Engineer: The target is a DUF2703 domain-containing protein from a candidate division KSB1 bacterium: MHIEFLYFRGCPNHEAARKLLFEVLRENRIKTTLHNIRIDSRDEAVAKRFLGSPTIRINGRDIDPSAEHRADFGMQCRVYLAGGKYTGMPSKEMIRSALQKALADSAAPTANAPNMERFTSPICC

The starting binder is an antibody Fv, numbered sequentially along each chain: VH: QVQLQQSGAELAKPGASVNLSCKASGYNFTFDLMHWVKQRPGQGLEWIGYIFALFDYISYNQQFKDKATLTADKSSSTAYMQLSRLTYEDSSVYYCARTNMGSRSDGGGMDVWGTGTTVTVSS VL: DVLMTQIPLSLPVSLGDQASISCRSSQNSEEFPVDNFLEWYLQKPGQSPKLLIYKVSNRASGVPDRFSGSGSGTDFTLKISRVEAEDLGVYYCFQDYDSNLTFGSGTKLEIK

Predicted structure:
Amino acid sequence: MHIEFLYFRGCPNHEAARKLLFEVLRENRIKTTLHNIRIDSRDEAVAKRFLGSPTIRINGRDIDPSAEHRADFGMQCRVYLAGGKYTGMPSKEMIRSALQKALADSAAPTANAPNMERFTSPICC
Amino acid sequence: QVQLQQSGAELAKPGASVNLSCKASGYNFTFDLMHWVKQRPGQGLEWIGYIFALFDYISYNQQFKDKATLTADKSSSTAYMQLSRLTYEDSSVYYCARTNMGSRSDGGGMDVWGTGTTVTVSS
Amino acid sequence: DVLMTQIPLSLPVSLGDQASISCRSSQNSEEFPVDNFLEWYLQKPGQSPKLLIYKVSNRASGVPDRFSGSGSGTDFTLKISRVEAEDLGVYYCFQDYDSNLTFGSGTKLEIK
Repeated sequence: MHIEFLYFRGCPNHEAARKLLFEVLRENRIKTTLHNIRIDSRDEAVAKRFLGSPTIRINGRDIDPSAEHRADFGMQCRVYLAGGKYTGMPSKEMIRSALQKALADSAAPTANAPNMERFTSPICC
Repeated sequence: QVQLQQSGAELAKPGASVNLSCKASGYNFTFDLMHWVKQRPGQGLEWIGYIFALFDYISYNQQFKDKATLTADKSSSTAYMQLSRLTYEDSSVYYCARTNMGSRSDGGGMDVWGTGTTVTVSS
Repeated sequence: DVLMTQIPLSLPVSLGDQASISCRSSQNSEEFPVDNFLEWYLQKPGQSPKLLIYKVSNRASGVPDRFSGSGSGTDFTLKISRVEAEDLGVYYCFQDYDSNLTFGSGTKLEIK
């Protein structure tokens, strides 16, 4: 399992979001490498398809399913919809749901899995 | 031209406070980090902290958390550092330095520095 | 907190020599990924510090290609392929990760 945490420094929410991610990982007894990726410029944000701080990806997939078709990359705060409210952090439940989906996908039998069926289209510009 | 203009030398007594300023020009002040760095005579560099003016976010070196107070005035593009309860160990040159985040492809590092402000604490 | 140790503290050279300066961090882990956020600065006598290298190996604008940075994990090196007089001064490594950013102790590059 590969978990990426993308942020820029000076964003007020990234430390709290990282703590929240660690809490969910601990609850599920998951021991994995957390890859912290600090975004330091606008060009880096575009190159890494960064929708805003913080961004969390599990096995390359954003924890917010609505992100798949977004292309508004930039040095900006991320906005999440949680419980009918807009926040600058994902909810524990969003993280849990993404984690359970990743665990279910890795446990599935793979008789033929030569390609990555989880990416339905290439993301471009 | 990107420049950082620091305030002039300060002479203060132990127990006093001083306010240092760093005026930025030639770039968008609010989208970059402003660091403060201490250097005692004949000694190395110590990082004090930075401020990100866009969100008023401040990160301090833990050793300076009770010594230094960082602020910024976005309308004048000026960063400030107050040093409180001065002691002789606060006698140093203090630099401001900018990390470019907002306008460059490869942001990172303190790429523009002020010339420093000398603070002398003497009885 | 991460400690940054530089070796040597003083490096006497002749002009034209190759010079190598080491910087070691006390930690590198998933919580403290120093190996992507290391910088090098030169402070010439009587001047402010100047950025040479950021993110381990990227030369800052205007820095000659005789300067190169390398390293991973906890061990980092700045190399100068042919030392020139304008290269003399004190070199600092700097860990530029999220909190308690830290300079190394400094290495003085000076004429033998």

Where does it sit?

Analyst: All structures and binding effects here are computed predictions, not measurements. The heavy chain covers the target's F8 to P12 loop, largely with aromatic side chains. Light-chain D96 and D98 pair with target arginines R9, R18 and R38.

Engineer: The first round changes light-chain Y to I at position 97 and L to F at position 101. The tyrosine grazes target Y7, R18, N36 and R38, the leucine R9. Does predicted binding get worse or better?

Analyst: Most likely neither, so the starting design stays. I97 makes no lasting contact, while F101 rests against target R9. Light-chain D96 loses its salt bridge to R9, so gains and losses may cancel.

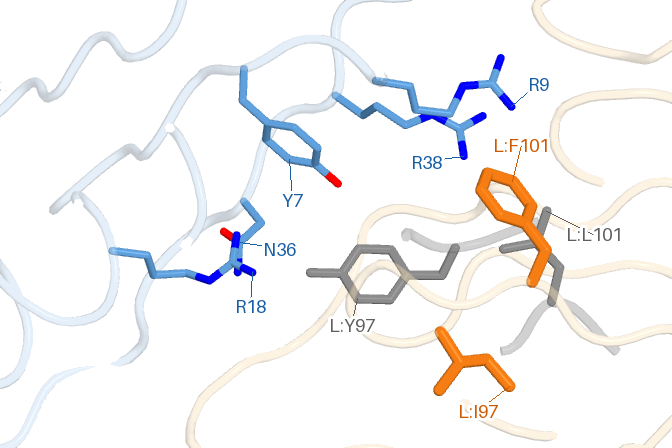
Light-chain Y to I at position 97 and L to F at position 101, with old side chains gray, new ones orange, and target Y7, R9, R18, N36 and R38 blue. Only one of the repeated predictions is pictured each time, with dashes for its possible hydrogen bonds; only those that persist from model to model count as bonds in the text.

Engineer: Next come light-chain F to I at position 32, which has no stable contact, and F to Y at position 37, which lies against target R38. True or false: this favors binding.

Analyst: True, as predicted, and this becomes the running best. I32 finds no partner either. Y37 keeps the packing and hydrogen-bonds to the R38 backbone. Its added hydroxyl plausibly helps, though neither edit is tested alone.

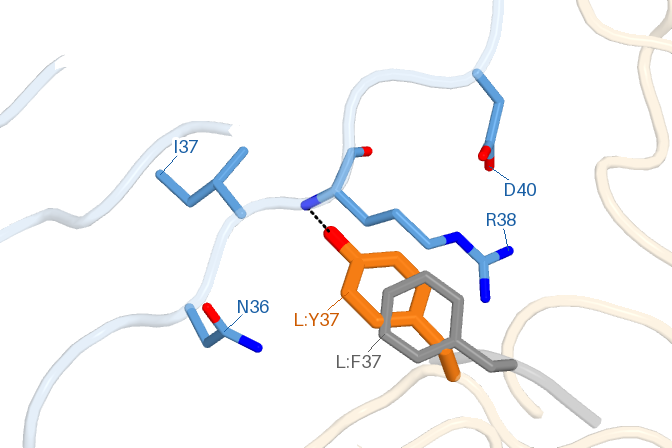
Light-chain F to Y at position 37, with target N36, I37, R38 and D40.

Engineer: Heavy-chain L to I at position 33 comes with Y to W at position 57. The leucine contacts target R9, the tyrosine G10, C11 and P12. Is it correct that this outperforms the running best?

Analyst: Incorrect; it is predicted to underperform badly and is dropped. No reliable pose emerges, so contacts cannot explain why.

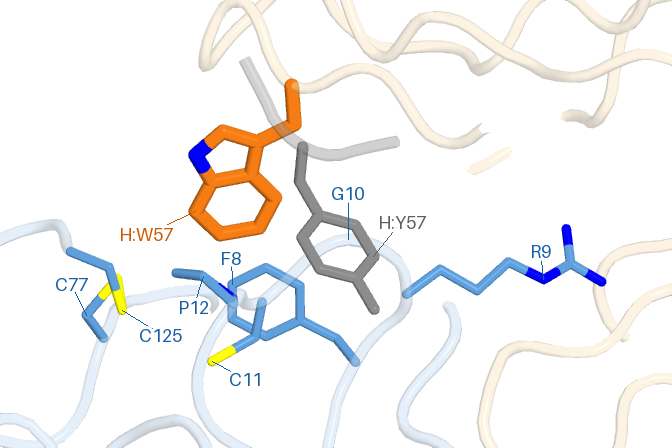
Heavy-chain Y to W at position 57, with target F8 to P12, C77 and C125.

Engineer: Take heavy-chain M to L at position 101 and light-chain E to L at position 31. The methionine sits against target F8 and R9, and the glutamate brushes F22. Would you expect these to help engagement?

Analyst: Yes, they are expected to help, and both carry forward. Heavy-chain L101 only skims the target, but light-chain L31 settles against target R18, F22 and L34, and neighboring I32 gains a backbone hydrogen bond with L34. Leucine probably suits this largely nonpolar patch better than a carboxylate does.

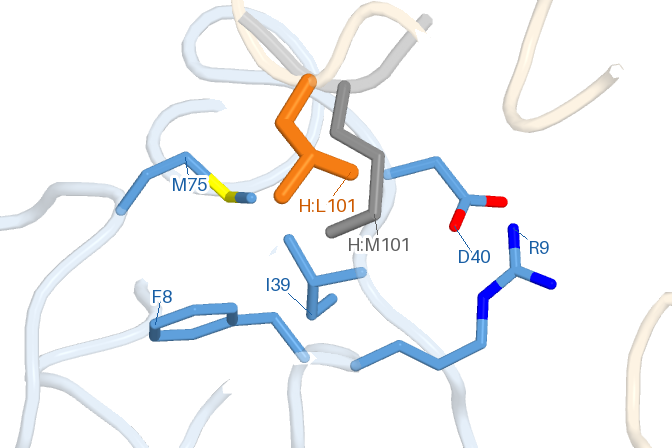
Heavy-chain M to L at position 101, with target F8, R9, D40 and M75.

Engineer: Now light-chain Y to F at position 37 and S to Q at position 99. The tyrosine holds target R38, and the serine hydrogen-bonds to E15. Predict the shift in affinity.

Analyst: Downward; predicted affinity drops sharply, and the running best stands. Both residues still touch their partners, but both hydrogen bonds vanish. Packing alone appears insufficient, though either edit could be responsible.

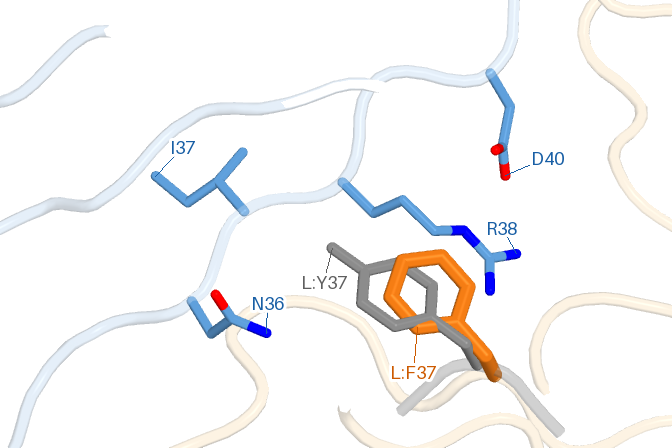
Light-chain Y to F at position 37, with target N36, I37, R38 and D40.

Engineer: This round pairs heavy-chain R to E at position 104 with light-chain L to I at position 31. The arginine grazes target S41 and D43; the leucine meets R18, F22 and L34. Worse or better?

Analyst: Most likely neither, by prediction, so neither edit is kept. E104 sits near like-charged target D43, I31 retains only F22, and light-chain I32 loses its backbone bond to target L34. The contacts do not explain why this is tolerated.

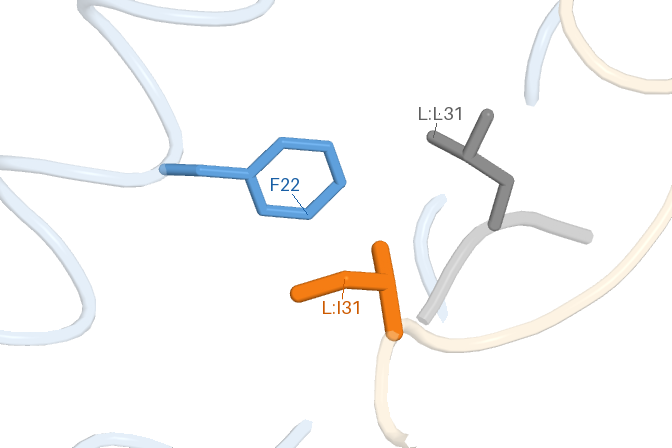
Light-chain L to I at position 31 beside target F22, with the old binder overlaid on the new pose.

Engineer: Consider heavy-chain G to S at position 107 and light-chain E to S at position 39. Both originals lightly touch target R38, the glycine also D40. True or false: these favor binding.

Analyst: False; they are predicted to disfavor it strongly and are discarded. Neither serine holds a contact, the pose shifts, and heavy-chain Y50 lets go of target R9 and G10. Glycine's flexibility or glutamate's charge may support the interface indirectly.

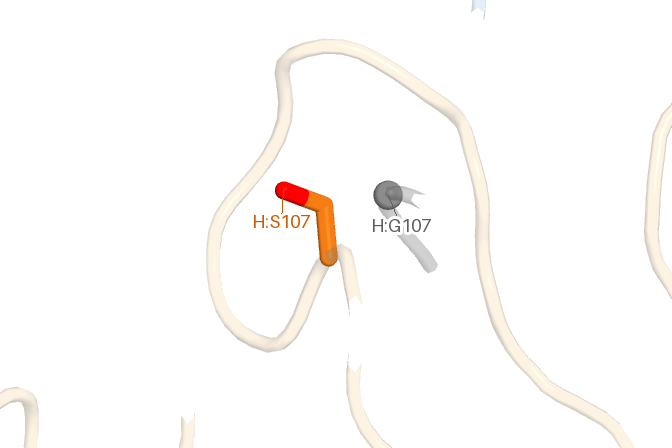
Heavy-chain G to S at position 107, with no target residue near enough to draw.

Engineer: The light chain now takes L to E at position 31, V to Y at position 34 and Y to H at position 37. The leucine covers the target's F22 patch, the valine touches I37 and pairs backbones with N36, and the tyrosine holds R38. Does this outperform the running best?

Analyst: No, its modelled binding is far weaker, and it is set aside. H37 hydrogen-bonds to target R38 and D40, but E31 disengages, and Y34 leans on target N36 without the backbone bond. Returning a charge to the nonpolar patch is one plausible cost.

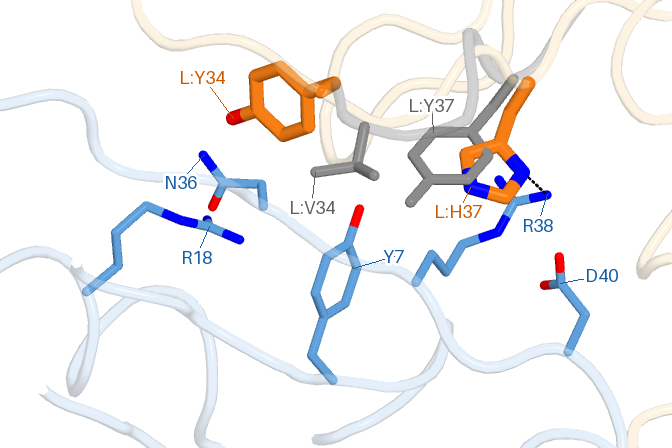
Light-chain V to Y at position 34 and Y to H at position 37 near target N36, R38 and D40, with the old binder overlaid on the new pose.

Engineer: Next are heavy-chain F to W at position 52 and R to Y at position 104. The phenylalanine rests on target F8 and G10; the arginine skims S41 and D43. Would you expect these to help?

Analyst: No, they are expected to hinder engagement greatly, so both are dropped. Y104 gains packing against target D43, E44 and A47, but W52 moves to R9, the pose shifts, and heavy-chain Y50 and F55 lose loop contacts. The larger ring may not fit there.

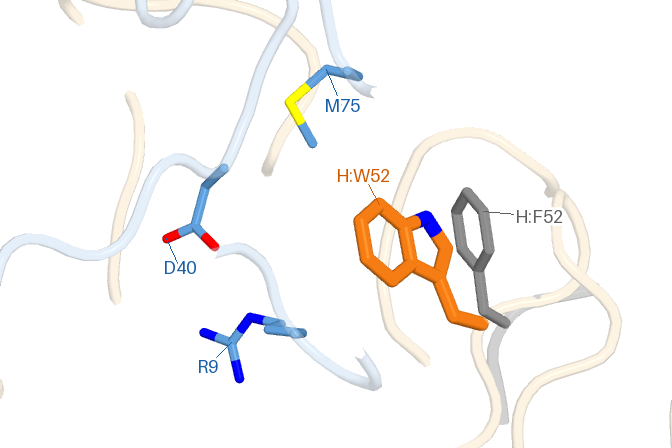
Heavy-chain F to W at position 52 near target R9, D40 and M75, with the old binder overlaid on the new pose.

Engineer: Heavy-chain Y to V at position 57 accompanies light-chain I to V at position 32. The tyrosine spans target G10 to P12; the isoleucine touches T33 and pairs backbones with L34 and N36. Which way does affinity move?

Analyst: Downward, and steeply, in the prediction; the running best stays. V57 reaches only target G10, V32 loses its hold, and the binder shifts. Valine is probably too short to replace the ring along that loop.

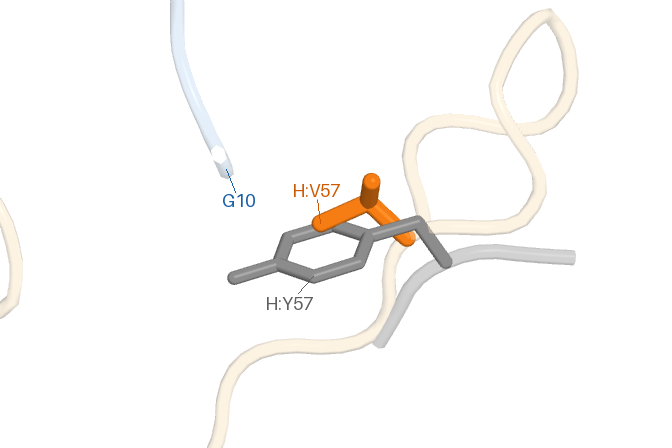
Heavy-chain Y to V at position 57 beside target G10, with the old binder overlaid on the new pose.

Engineer: Now heavy-chain Y to M at position 57 and R to Y at position 104, plus light-chain P to D at position 33. The tyrosine covers target G10 to P12, the arginine brushes S41 and D43, and the proline grazes N36. Does binding get worse or better?

Analyst: Much worse, most likely, given the prediction, and nothing carries forward. M57 keeps only target P12, while Y104 and D33 remain marginal. Reduced loop coverage is a reasonable suspect, though not an isolated one.

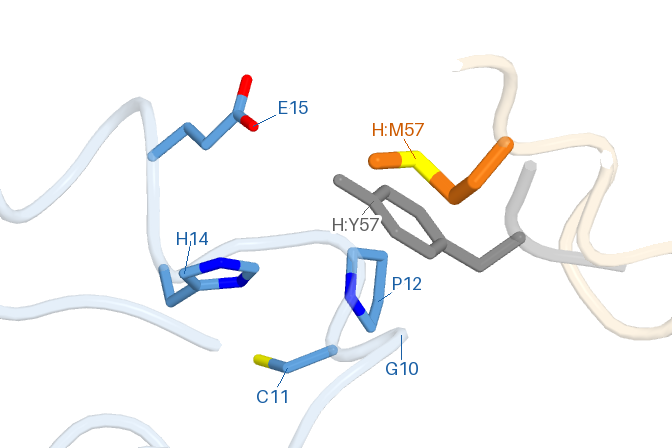
Heavy-chain Y to M at position 57, with target G10, C11, P12, H14 and E15.

Engineer: Heavy-chain R to S at position 104 joins light-chain I to P at position 32 and P to I at position 33. The arginine skims target S41 and D43, the isoleucine engages T33, L34 and N36, and the proline brushes N36. True or false: this favors binding.

Analyst: True; predicted binding improves, making this the running best. S104 remains peripheral, P32 keeps a backbone bond with target L34, and I33 nestles against F22, L34 and N36. Proline may brace the binder's loop while isoleucine adds nonpolar contact.

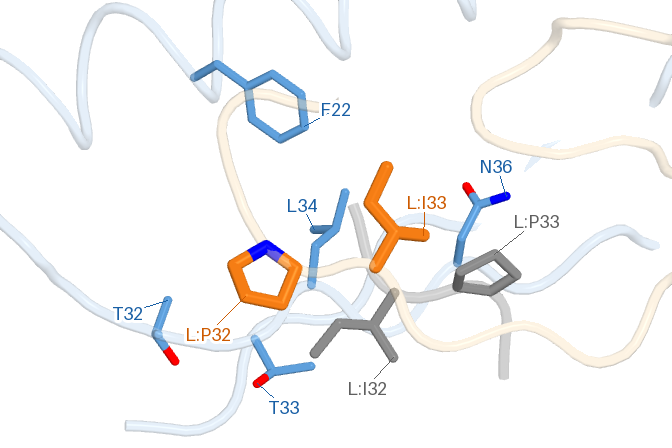
Light-chain I to P at position 32 and P to I at position 33 near target F22, L34 and N36, with the old binder overlaid on the new pose.

Engineer: Take light-chain S to L at position 29 and I to L at position 33. The serine grazes target F22; the isoleucine meets F22, L34 and N36. Is it correct that this outperforms the running best?

Analyst: Incorrect; computed binding falls far short, so it is dropped. L29 finds no stable partner, L33 moves to target Y7, and the pose changes. Isoleucine's branching may matter, or the added bulk at 29 may disturb the loop.

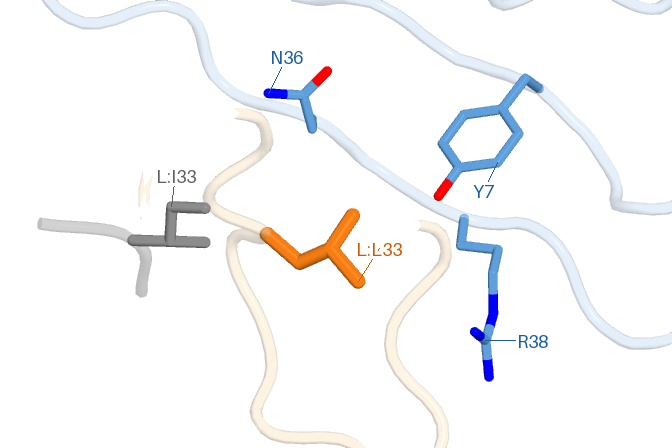
Light-chain I to L at position 33 near target Y7, N36 and R38, with the old binder overlaid on the new pose.

Engineer: Heavy-chain L to V at position 101 comes with light-chain D to W at position 96. The leucine now lies against target F8, D40 and M75; the aspartate hydrogen-bonds to Y7 and forms a salt bridge with R38. Would you expect these to help?

Analyst: No, they are expected to hinder engagement severely, and neither is kept. The pose is too uncertain to read contacts from. Replacing a salt-bridging carboxylate with a bulky ring is a possible cause.

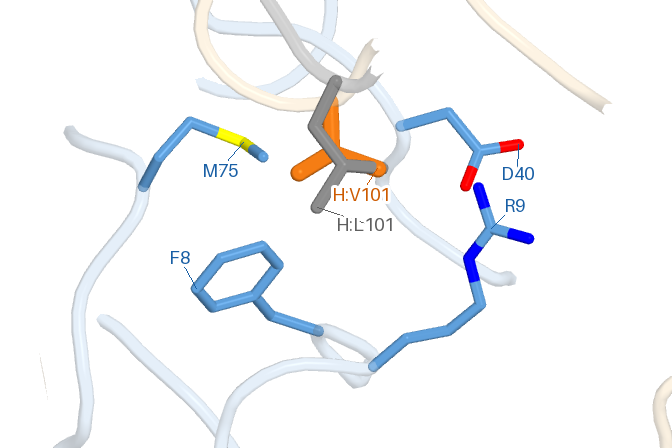
Heavy-chain L to V at position 101, with target F8, R9, D40 and M75.

Engineer: Which design is best overall?

Analyst: The one with heavy-chain L101 and S104 and light-chain L31, P32, I33 and Y37. It is predicted to bind far better than the start, with a confidently modelled interface: VH: QVQLQQSGAELAKPGASVNLSCKASGYNFTFDLMHWVKQRPGQGLEWIGYIFALFDYISYNQQFKDKATLTADKSSSTAYMQLSRLTYEDSSVYYCARTNLGSSSDGGGMDVWGTGTTVTVSS VL: DVLMTQIPLSLPVSLGDQASISCRSSQNSELPIVDNYLEWYLQKPGQSPKLLIYKVSNRASGVPDRFSGSGSGTDFTLKISRVEAEDLGVYYCFQDYDSNLTFGSGTKLEIK

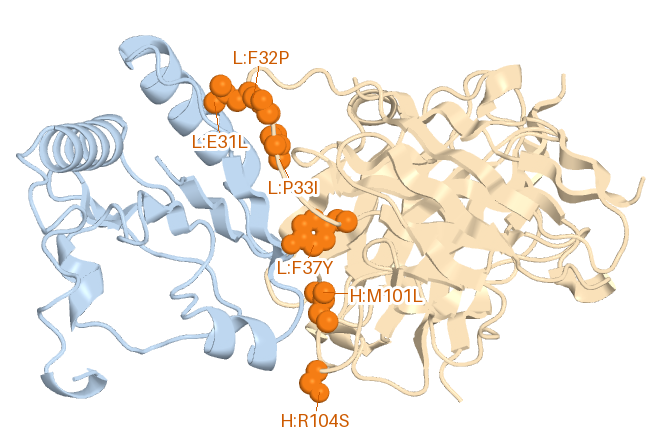
The final complex, with the target pale blue, the binder pale orange, and side chains that differ from the start as orange spheres.

Engineer: What does this target want from a binder?

Analyst: The predictions favor aromatic cover for the target's F8 to P12 loop, supplied by heavy-chain Y50, F52, F55 and Y57, with L33 and L101 alongside. They favor nonpolar light-chain residues at 31 and 33 against target F22, and backbone pairing from light-chain P32 and V34 to the target's L34 to N36 strand. Light-chain Y37 offers a hydrogen bond to the target's R38 backbone, while light-chain D96, D98 and K55 complement target R38, R18 and D40.

Because edits come in combinations, individual cautions are inferences. The predictions argue against replacing heavy-chain Y57, enlarging heavy-chain F52, or giving up light-chain Y37 or D96. They also suggest care with residues that hardly contact the target, such as heavy-chain G107 and light-chain E39, which may help hold the pose.